# Reviewing a helical minibinder against the transcriptional regulator BadR

The surface of interest on BadR is a shallow, mostly helical patch with a mixed character. Leucine, proline, alanine and aromatic side chains offer greasy contacts, while several glutamates around them give the patch a negative charge. Two histidines and an arginine add further polar chemistry. A binder here has to bury nonpolar surface and answer that acidity at the same time.

The target is the transcriptional activatory protein BadR from Hyphomicrobiales, shown as a sequence that may be one domain of the protein. The binder is an 89-residue, helical minibinder. Every structure and every ranking discussed below comes from computation, not from measurement.

Target sequence: MKTYDEIETEAEDKLASRVWFHLMRAHRYLYPRFERSLRTHGIDNPVWYEILLEIERAGEQGAKAADLQEHLHMAQFSMSRHIARMEKKGLIERRPDKEDGRAQLIFLTPQAAHAHEEIWPHYFKIIQQEVGARLNKKEAFELFKLLTKLYE

Starting binder sequence: GKKLRKFFEELIDKYHKYLVEEAKKTKNAKENIKKVKKYFKELKKEFEKLKDPKESDRIGLRLVRAVMLYQHGLITFSEVLSQLKEILK

The two are predicted to dock like this:
Amino acid sequence: MKTYDEIETEAEDKLASRVWFHLMRAHRYLYPRFERSLRTHGIDNPVWYEILLEIERAGEQGAKAADLQEHLHMAQFSMSRHIARMEKKGLIERRPDKEDGRAQLIFLTPQAAHAHEEIWPHYFKIIQQEVGARLNKKEAFELFKLLTKLYE
Amino acid sequence: GKKLRKFFEELIDKYHKYLVEEAKKTKNAKENIKKVKKYFKELKKEFEKLKDPKESDRIGLRLVRAVMLYQHGLITFSEVLSQLKEILK
Repeated sequence: MKTYDEIETEAEDKLASRVWFHLMRAHRYLYPRFERSLRTHGIDNPVWYEILLEIERAGEQGAKAADLQEHLHMAQFSMSRHIARMEKKGLIERRPDKEDGRAQLIFLTPQAAHAHEEIWPHYFKIIQQEVGARLNKKEAFELFKLLTKLYE
Repeated sequence: GKKLRKFFEELIDKYHKYLVEEAKKTKNAKENIKKVKKYFKELKKEFEKLKDPKESDRIGLRLVRAVMLYQHGLITFSEVLSQLKEILK
């Protein structure tokens, strides 16, 4: 097995490959743990939680589906399916954009606020257990910064 | 409804306690604790005056938004205080 010191001296193209394959592996390892926690609390897919956060970032004027797609790097069909299911569960509502009658604005409901209050303590705990316990403050900040460079 | 209003009333008290504890972790803890207590006293008073569910729900949702964004590291504690101040305008 190669040590980290040996890997560090590898050619740049080999290191890029290691990053890509280990990014995929980390996601495959972590994702089911988060998914399981959220489903027991009525969030069918972890991405719903991210969608709720992006709608909150848009504020009182509401969120456009296109902006959600861009920020979350999600295809239109997938976003539309999630939005429809979240609306059916009462977590969001859609209203026509008064300035563009063909566009729809997406808003959080009070039911979403309730769901968040039930779920967040458990989700926070899993984030601490799976990420916080494995990375110190410096490592977590550097990893966050490096990850954002991959999709700027 | 009546149950949603009660939910937001309890949430105001819960977030008051939560943000006081978070304020203790900030550089200007004494000042920030004082601001949190002031803003939540005013917020509770204003929320109790509102009879229209649309207005009380809007206030409750704005509070949840500010705290939710802070909990996920998307805004700073200082930005939470600014958002609380805006809710009270």

On the target, the patch runs along helices through Tyr49, Leu52, Leu53, Glu56 and Arg57, and through Pro110, Ala113, His114, His116, Glu117 and Trp120. Gly59, Glu60, Leu108 and Thr109 lie between them in sequence. The starting binder has no confidently predicted placement on BadR, so none of its residues can be credited with a target contact. It serves as the first parent.

## Variant 1: L11F + M68K + H72D

This variant changes Leu11 in the binder's first helix and Met68 and His72 in its third. It ranks worse than the parent, which stays in place. Neither design has a dependable pose, so contacts cannot explain the drop. One possible reason is that M68K and H72D put charge where the parent has a nonpolar and an aromatic side chain, but the three mutations are not separated.

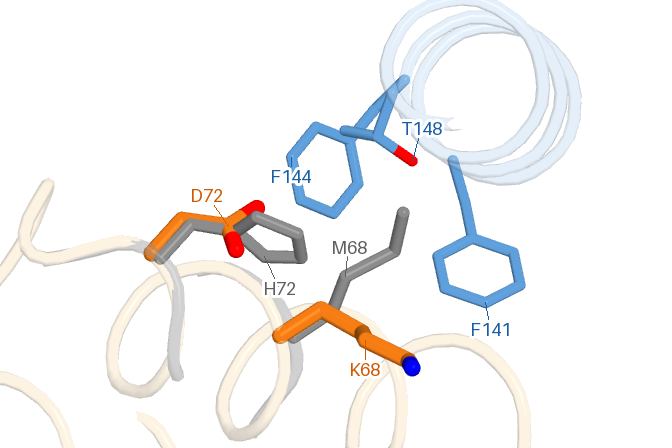
Close-up of M68K and H72D, with the old binder laid onto the new pose, the old side chains gray, the new ones orange, and target residues Phe141, Phe144 and Thr148 blue. These views use one predicted model apiece and draw its polar contacts as dashes; a bond that most other predictions lack is treated as absent in the text.

## Variant 2: F8Q + L11M + M68Q

Phe8 and Leu11 on helix 1 and Met68 on helix 3 are replaced together. By the score the result is inferior, and the parent is kept. The placement remains uncertain before and after, leaving no contacts to compare. Two of the three mutations swap a nonpolar side chain for a polar amide, which may cost burial, though the blame cannot be assigned to either one.

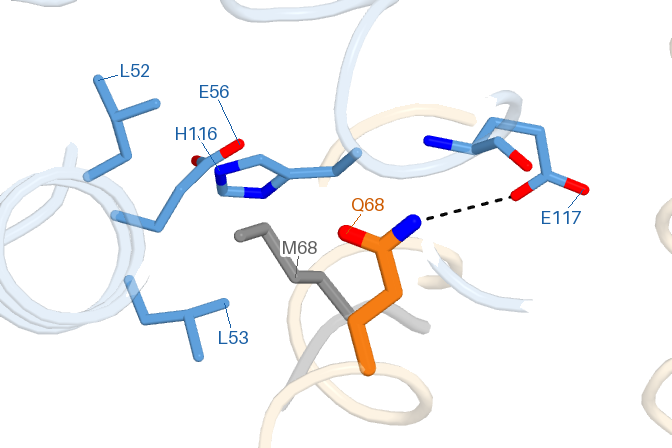
Close-up of M68Q with target residues Leu52, Leu53, Glu56, His116 and Glu117.

## Variant 3: F77M

A single mutation on helix 4 trades aromatic Phe77 for flexible, still nonpolar methionine. The variant ranks level with the parent, which is retained. No reliable contact is available for either side chain. Since both are large and nonpolar, the swap may simply be a mild one.

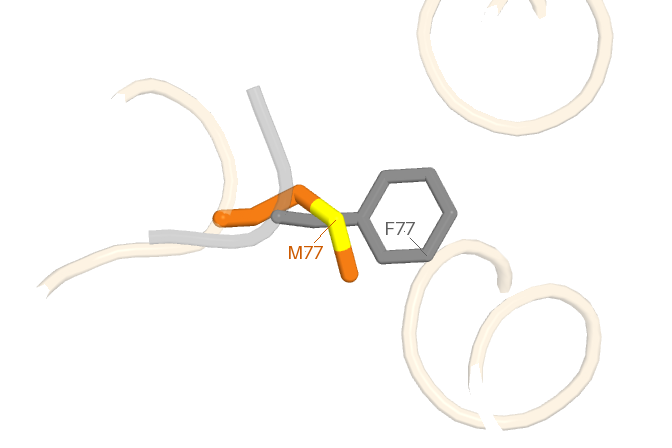
Close-up of F77M, where no target residue is close enough to be drawn.

## Variant 4: F7Y + D57A + L61Q

Phe7 sits on helix 1, while Asp57 and Leu61 sit on helix 3. With all three changed, the design is less likely to bind, by the model, and it is not carried forward. Neither version has a trustworthy pose. The set adds a hydroxyl at position 7, removes a charge at 57 and makes 61 polar; the loss of nonpolar character at 61 is a plausible contributor, not a demonstrated one.

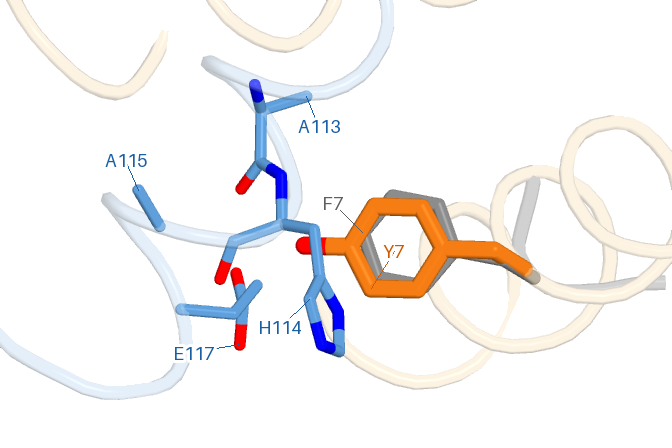
Close-up of F7Y with target residues Ala113, His114, Ala115 and Glu117.

## Variant 5: S82E

Here the small, neutral Ser82 on helix 4 becomes a negatively charged glutamate. The ranking is essentially unchanged, and the parent remains the reference. With no confident pose on either side, the contacts cannot say why. The result suggests only that position 82 tolerates this charge in this background.

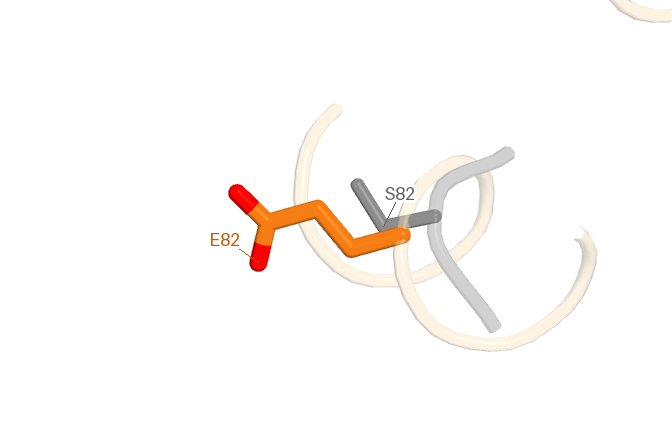
Close-up of S82E, where no target residue is close enough to be drawn.

## Variant 6: L4E + R65D

Leu4, near the start of helix 1, and Arg65, on helix 3, both become acidic. The modelled interaction gets weaker, so the parent stands. No contacts can be assigned with confidence. R65D reverses a charge, which is probably unhelpful beside a target patch rich in glutamate, but the pair does not show what L4E does alone.

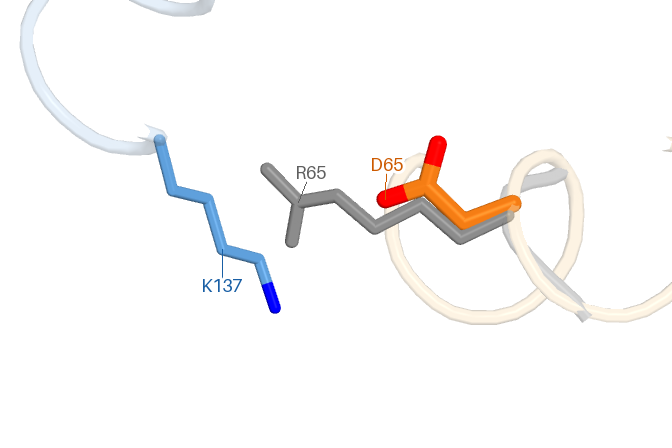
Close-up of R65D, with the old binder laid onto the new pose and target residue Lys137.

## Variant 7: F8Y + R65I + L74F

The mutations fall on helix 1, on helix 3 and in the loop that follows helix 3. Together they rank lower than the parent, which is kept. The pose is unsettled in both designs. Isoleucine cannot supply the positive charge of Arg65, a possible reason for the decline, yet F8Y and L74F may matter as well.

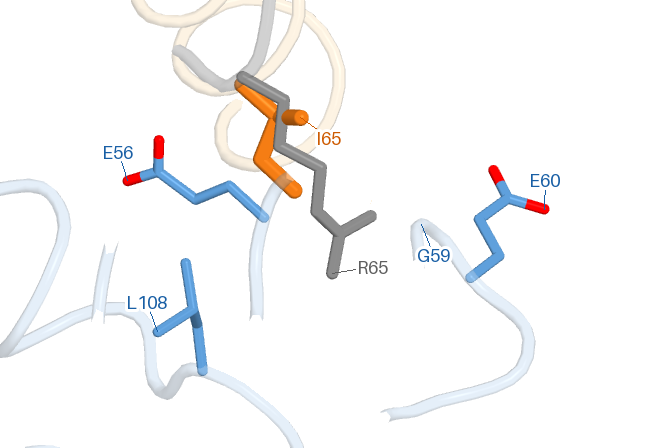
Close-up of R65I with target residues Glu56, Gly59, Glu60 and Leu108.

## Variant 8: K14N + R65Y

Lys14 on helix 1 becomes asparagine, and Arg65 on helix 3 becomes tyrosine. The variant is inferior by the score and goes no further. Contacts are again unavailable for comparison. Both mutations remove a positive charge, which may be poorly matched to an acidic surface; the design does not reveal which removal matters more.

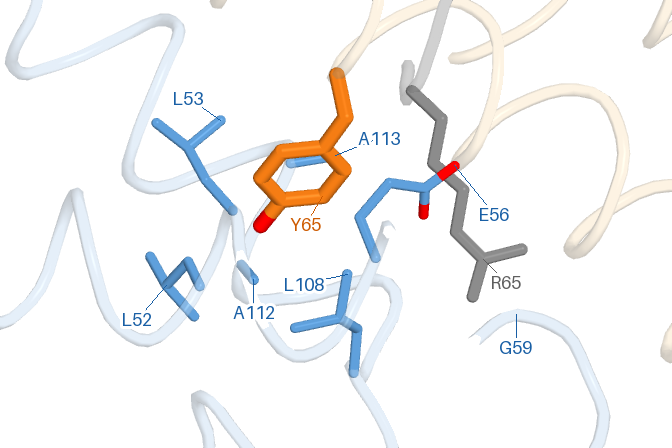
Close-up of R65Y with target residues Leu52, Leu53, Glu56, Gly59, Leu108, Ala112 and Ala113.

## Variant 9: L61I

Only Leu61 on helix 3 changes, to an isomer of the same size and polarity. The design nevertheless ranks worse, and the parent holds its place. Because no confident pose exists, the contacts do not explain the result. As the sole mutation, it does show that the model prefers leucine to isoleucine here, so side-chain shape may count.

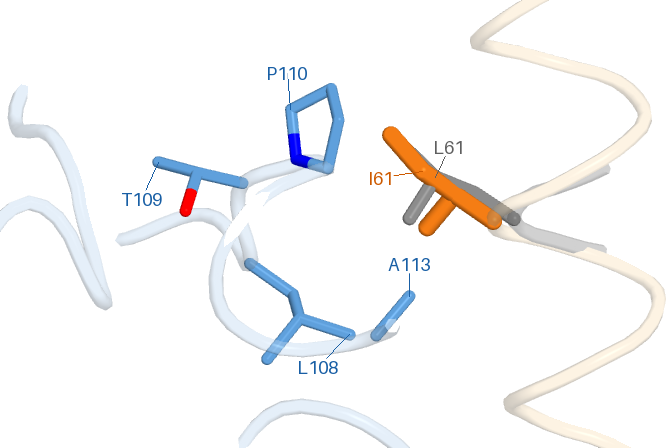
Close-up of L61I with target residues Leu108, Thr109, Pro110 and Ala113.

## Variant 10: L11F + R58I

Helix 1 receives a bulkier aromatic at position 11, and helix 3 loses the charge of Arg58. The model rates the pair as less likely to bind than the parent, which is not replaced. Neither residue has a reliable contact before or after. Loss of positive charge at 58 is a reasonable suspect, but L11F is changed at the same time.

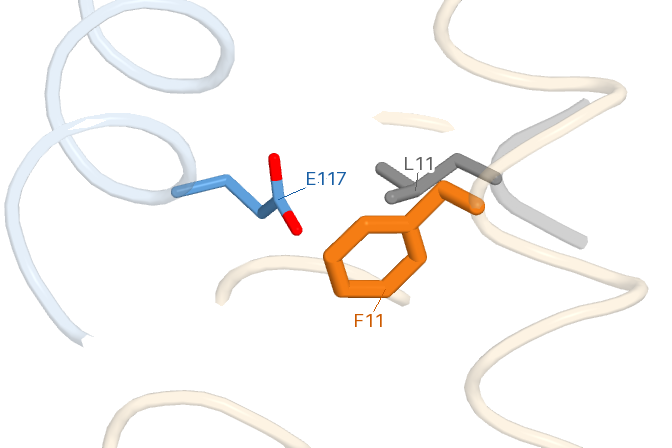
Close-up of L11F with target residue Glu117.

## Variant 11: F7L + R58A + R65K

This variant removes the aromatic ring of Phe7 on helix 1, trims Arg58 to alanine on helix 3 and exchanges Arg65 for lysine. It ranks worse, and the parent continues unchanged. There is still no firm pose to interpret. Lysine preserves the charge at 65, so charge loss at 58 or the missing ring at 7 may weigh more, but this remains a guess.

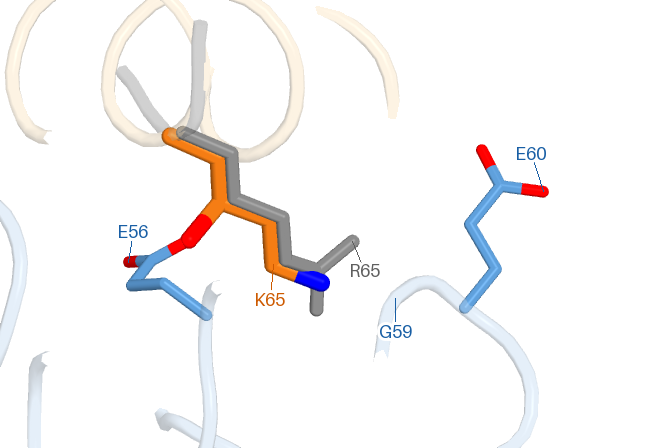
Close-up of R65K with target residues Glu56, Gly59 and Glu60.

## Variant 12: R62M + V80A + S82E

Arg62 on helix 3 becomes methionine, while Val80 and Ser82 on helix 4 become alanine and glutamate. This variant ranks better and becomes the new parent. It also has a confident predicted pose, in which binder Met62 lies against target Glu60. Ala80 and Glu82 make no steady target contact. S82E alone leaves the ranking level, so the gain probably needs R62M, V80A or a combination; the contacts do not settle which.

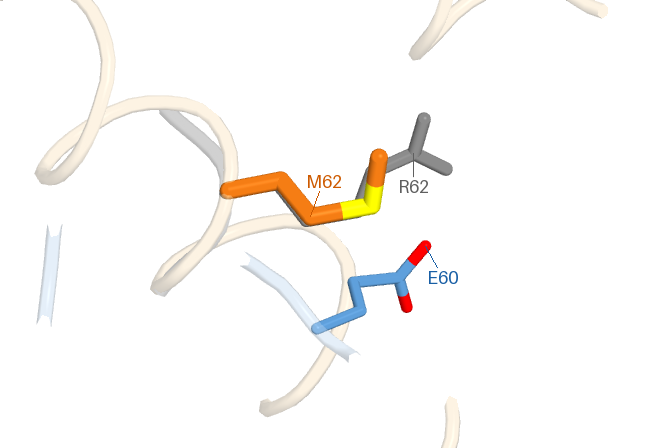
Close-up of R62M with target residue Glu60.

## Variant 13: R65V

Arg65 on helix 3 is the only residue changed in the new parent. The valine variant ranks worse, and the parent is retained. In that parent, binder Arg65 touches target Glu56 and Gly59 and forms a salt bridge with Glu56. Val65 still touches Glu56 but gives up the salt bridge and the Gly59 contact.

Elsewhere, binder Phe8 gains contact with target Ala113 and binder Asp57 with target Pro110, while binder Leu69 loses Glu56. The likeliest reason for the decline is that uncharged valine cannot pair with the glutamate, and the new contacts do not make up for it.

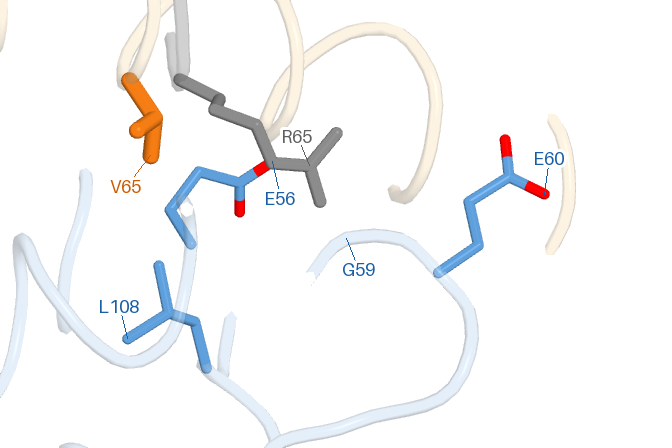
Close-up of R65V with target residues Glu56, Gly59, Glu60 and Leu108.

## Variant 14: M62R + V64F

Position 62 returns to arginine, and Val64, also on helix 3, becomes phenylalanine. The modelled interaction gets stronger, and this design is the new parent. At 62, methionine only rests against target Glu60; arginine keeps that contact and adds a salt bridge. At 64, valine reaches target Ala113 alone, whereas phenylalanine also meets Leu108, His116 and Glu117.

The exchange has costs. Binder Gln71 loses its hydrogen bond to target His116 and its contact with Trp120, and binder Leu74 loses Leu53. Binder Phe8 and Asp57 gain contact with Pro110. A larger aromatic surface and a restored charge pair both plausibly help, but the variant does not divide the credit between them.

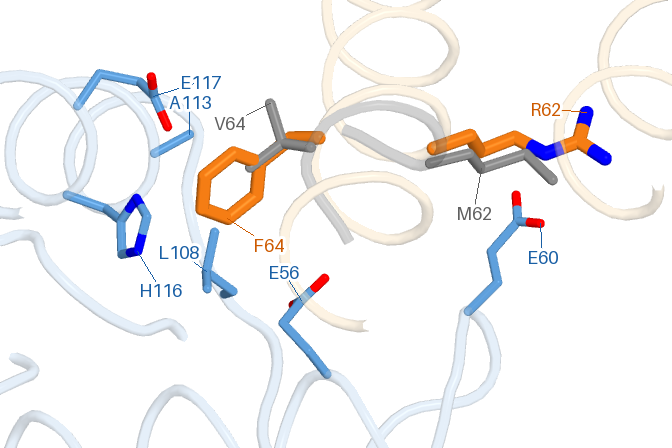
Close-up of V64F and M62R with target residues Glu56, Glu60, Leu108, Ala113, His116 and Glu117.

## Variant 15: L11Q + F64L + Q71F

One mutation falls on helix 1 and two on helix 3. The variant ranks far worse, and the parent is kept. In the parent, binder Leu11 contacts target Glu117, Phe64 spans Leu108, Ala113, His116 and Glu117, and Gln71 has only marginal contact with His116, Glu117 and Trp120.

The variant has no confident pose, so no replacement contact can be relied on. Losing the ring at 64 and nonpolar character at 11 may both contribute, but the combination leaves their shares, and that of Q71F, unresolved.

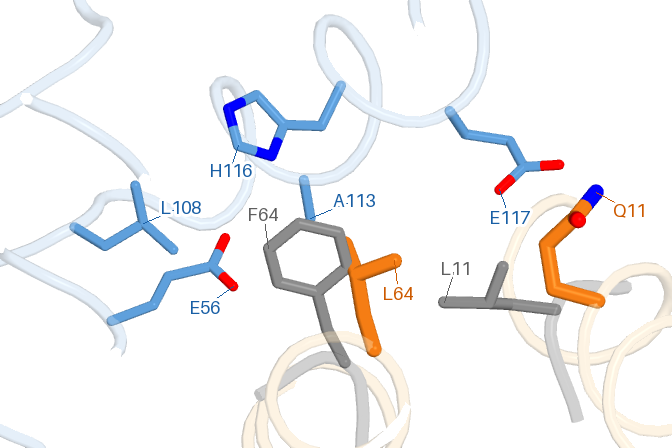
Close-up of F64L and L11Q with target residues Glu56, Leu108, Ala113, His116 and Glu117.

## Variant 16: L4D

Leu4, near the start of helix 1, is replaced by aspartate and nothing else changes. The variant is superior by the score and takes over as the parent. Both the old leucine and the new aspartate contact target Pro110. Meanwhile, binder Phe64 loses its contacts with Leu108 and Glu117, keeping Ala113 and His116. The listed contacts therefore do not explain the improvement; they show only that a small acidic residue can occupy this spot.

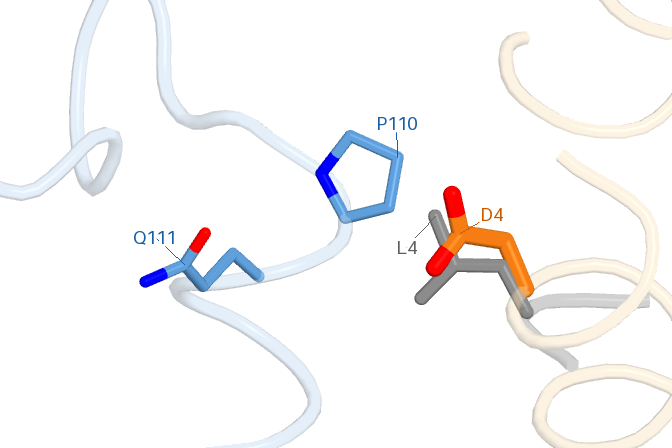
Close-up of L4D with target residues Pro110 and Gln111.

## Variant 17: F64D

Phe64 on helix 3 becomes aspartate, again as a lone mutation. The design drops far below the parent in the ranking and is not adopted. The parent's phenylalanine contacts target Ala113 and His116; the variant has no confident pose in which aspartate could be assigned a partner. A small, charged side chain is probably a poor substitute for a broad aromatic one at this spot.

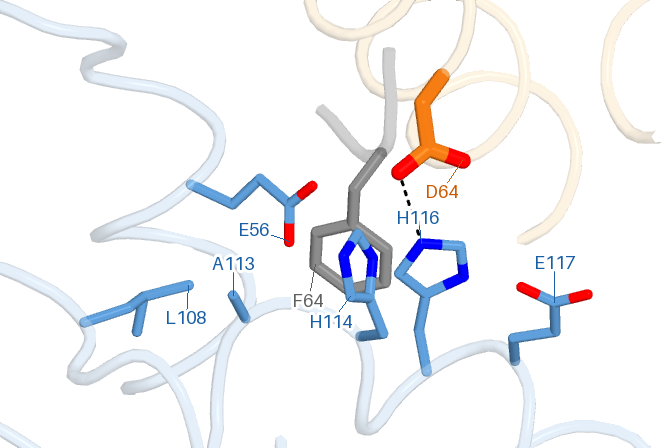
Close-up of F64D with target residues Glu56, Leu108, Ala113, His114, His116 and Glu117.

## The best design

The highest-ranked design is the L4D variant. Relative to the starting binder it carries L4D + V64F + V80A + S82E, with arginine at 62 as at the outset. It ranks far better than the start and has a confident predicted interface.

Final binder sequence: GKKDRKFFEELIDKYHKYLVEEAKKTKNAKENIKKVKKYFKELKKEFEKLKDPKESDRIGLRLFRAVMLYQHGLITFSEALEQLKEILK

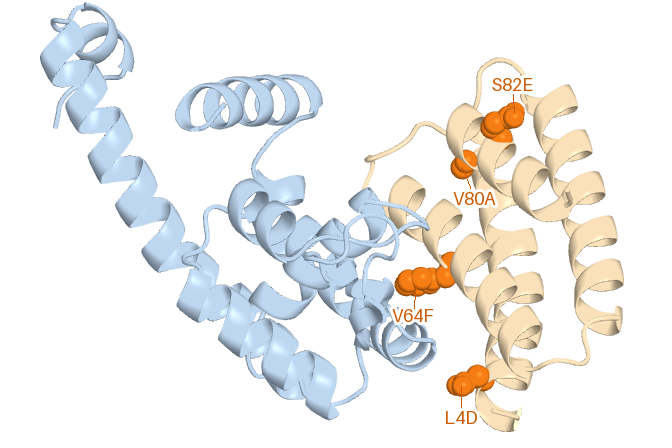
The whole final complex, with the target pale blue, the binder pale orange, and the side chains that differ from the start shown as orange spheres.

## What this target wants from a binder

The predictions favor a two-helix interface. On binder helix 3, Phe64 sits against target Ala113 and His116, Leu61 against Thr109 and Pro110, and Met68 against Leu53 and His116. A large aromatic at 64 is the best-supported choice: aspartate alone is heavily penalized, and leucine fares badly too, though alongside other mutations. At 61, leucine is preferred to isoleucine in a direct swap.

Positive charge suits the glutamates. In the final model, binder Arg58 and Arg62 form salt bridges with target Glu60, and Lys14 pairs with Glu117. Arg65 contacts Glu56 and Gly59. All five replacements tried at 65 rank worse, but only valine is tested alone. Arginine at 62 is sensible rather than proven, since methionine also appears in an improved design.

Helix 1 adds Phe7 and Phe8, near Ala113 and Pro110 respectively, and Leu11 beside Glu117. Keeping these nonpolar is a reasonable default, although their replacements are tested only in groups. The same caution applies to His72, which contacts Tyr49, Leu53, His116 and Trp120 and hydrogen-bonds to Tyr49.

Aspartate at 4 is favored for reasons the contacts do not reveal, and that lesson should not be stretched to glutamate, seen only beside R65D. Positions 77 and 82 tolerate their single swaps. Above all, the predictions advise against acidic or small side chains at 64 and against giving up arginine at 65.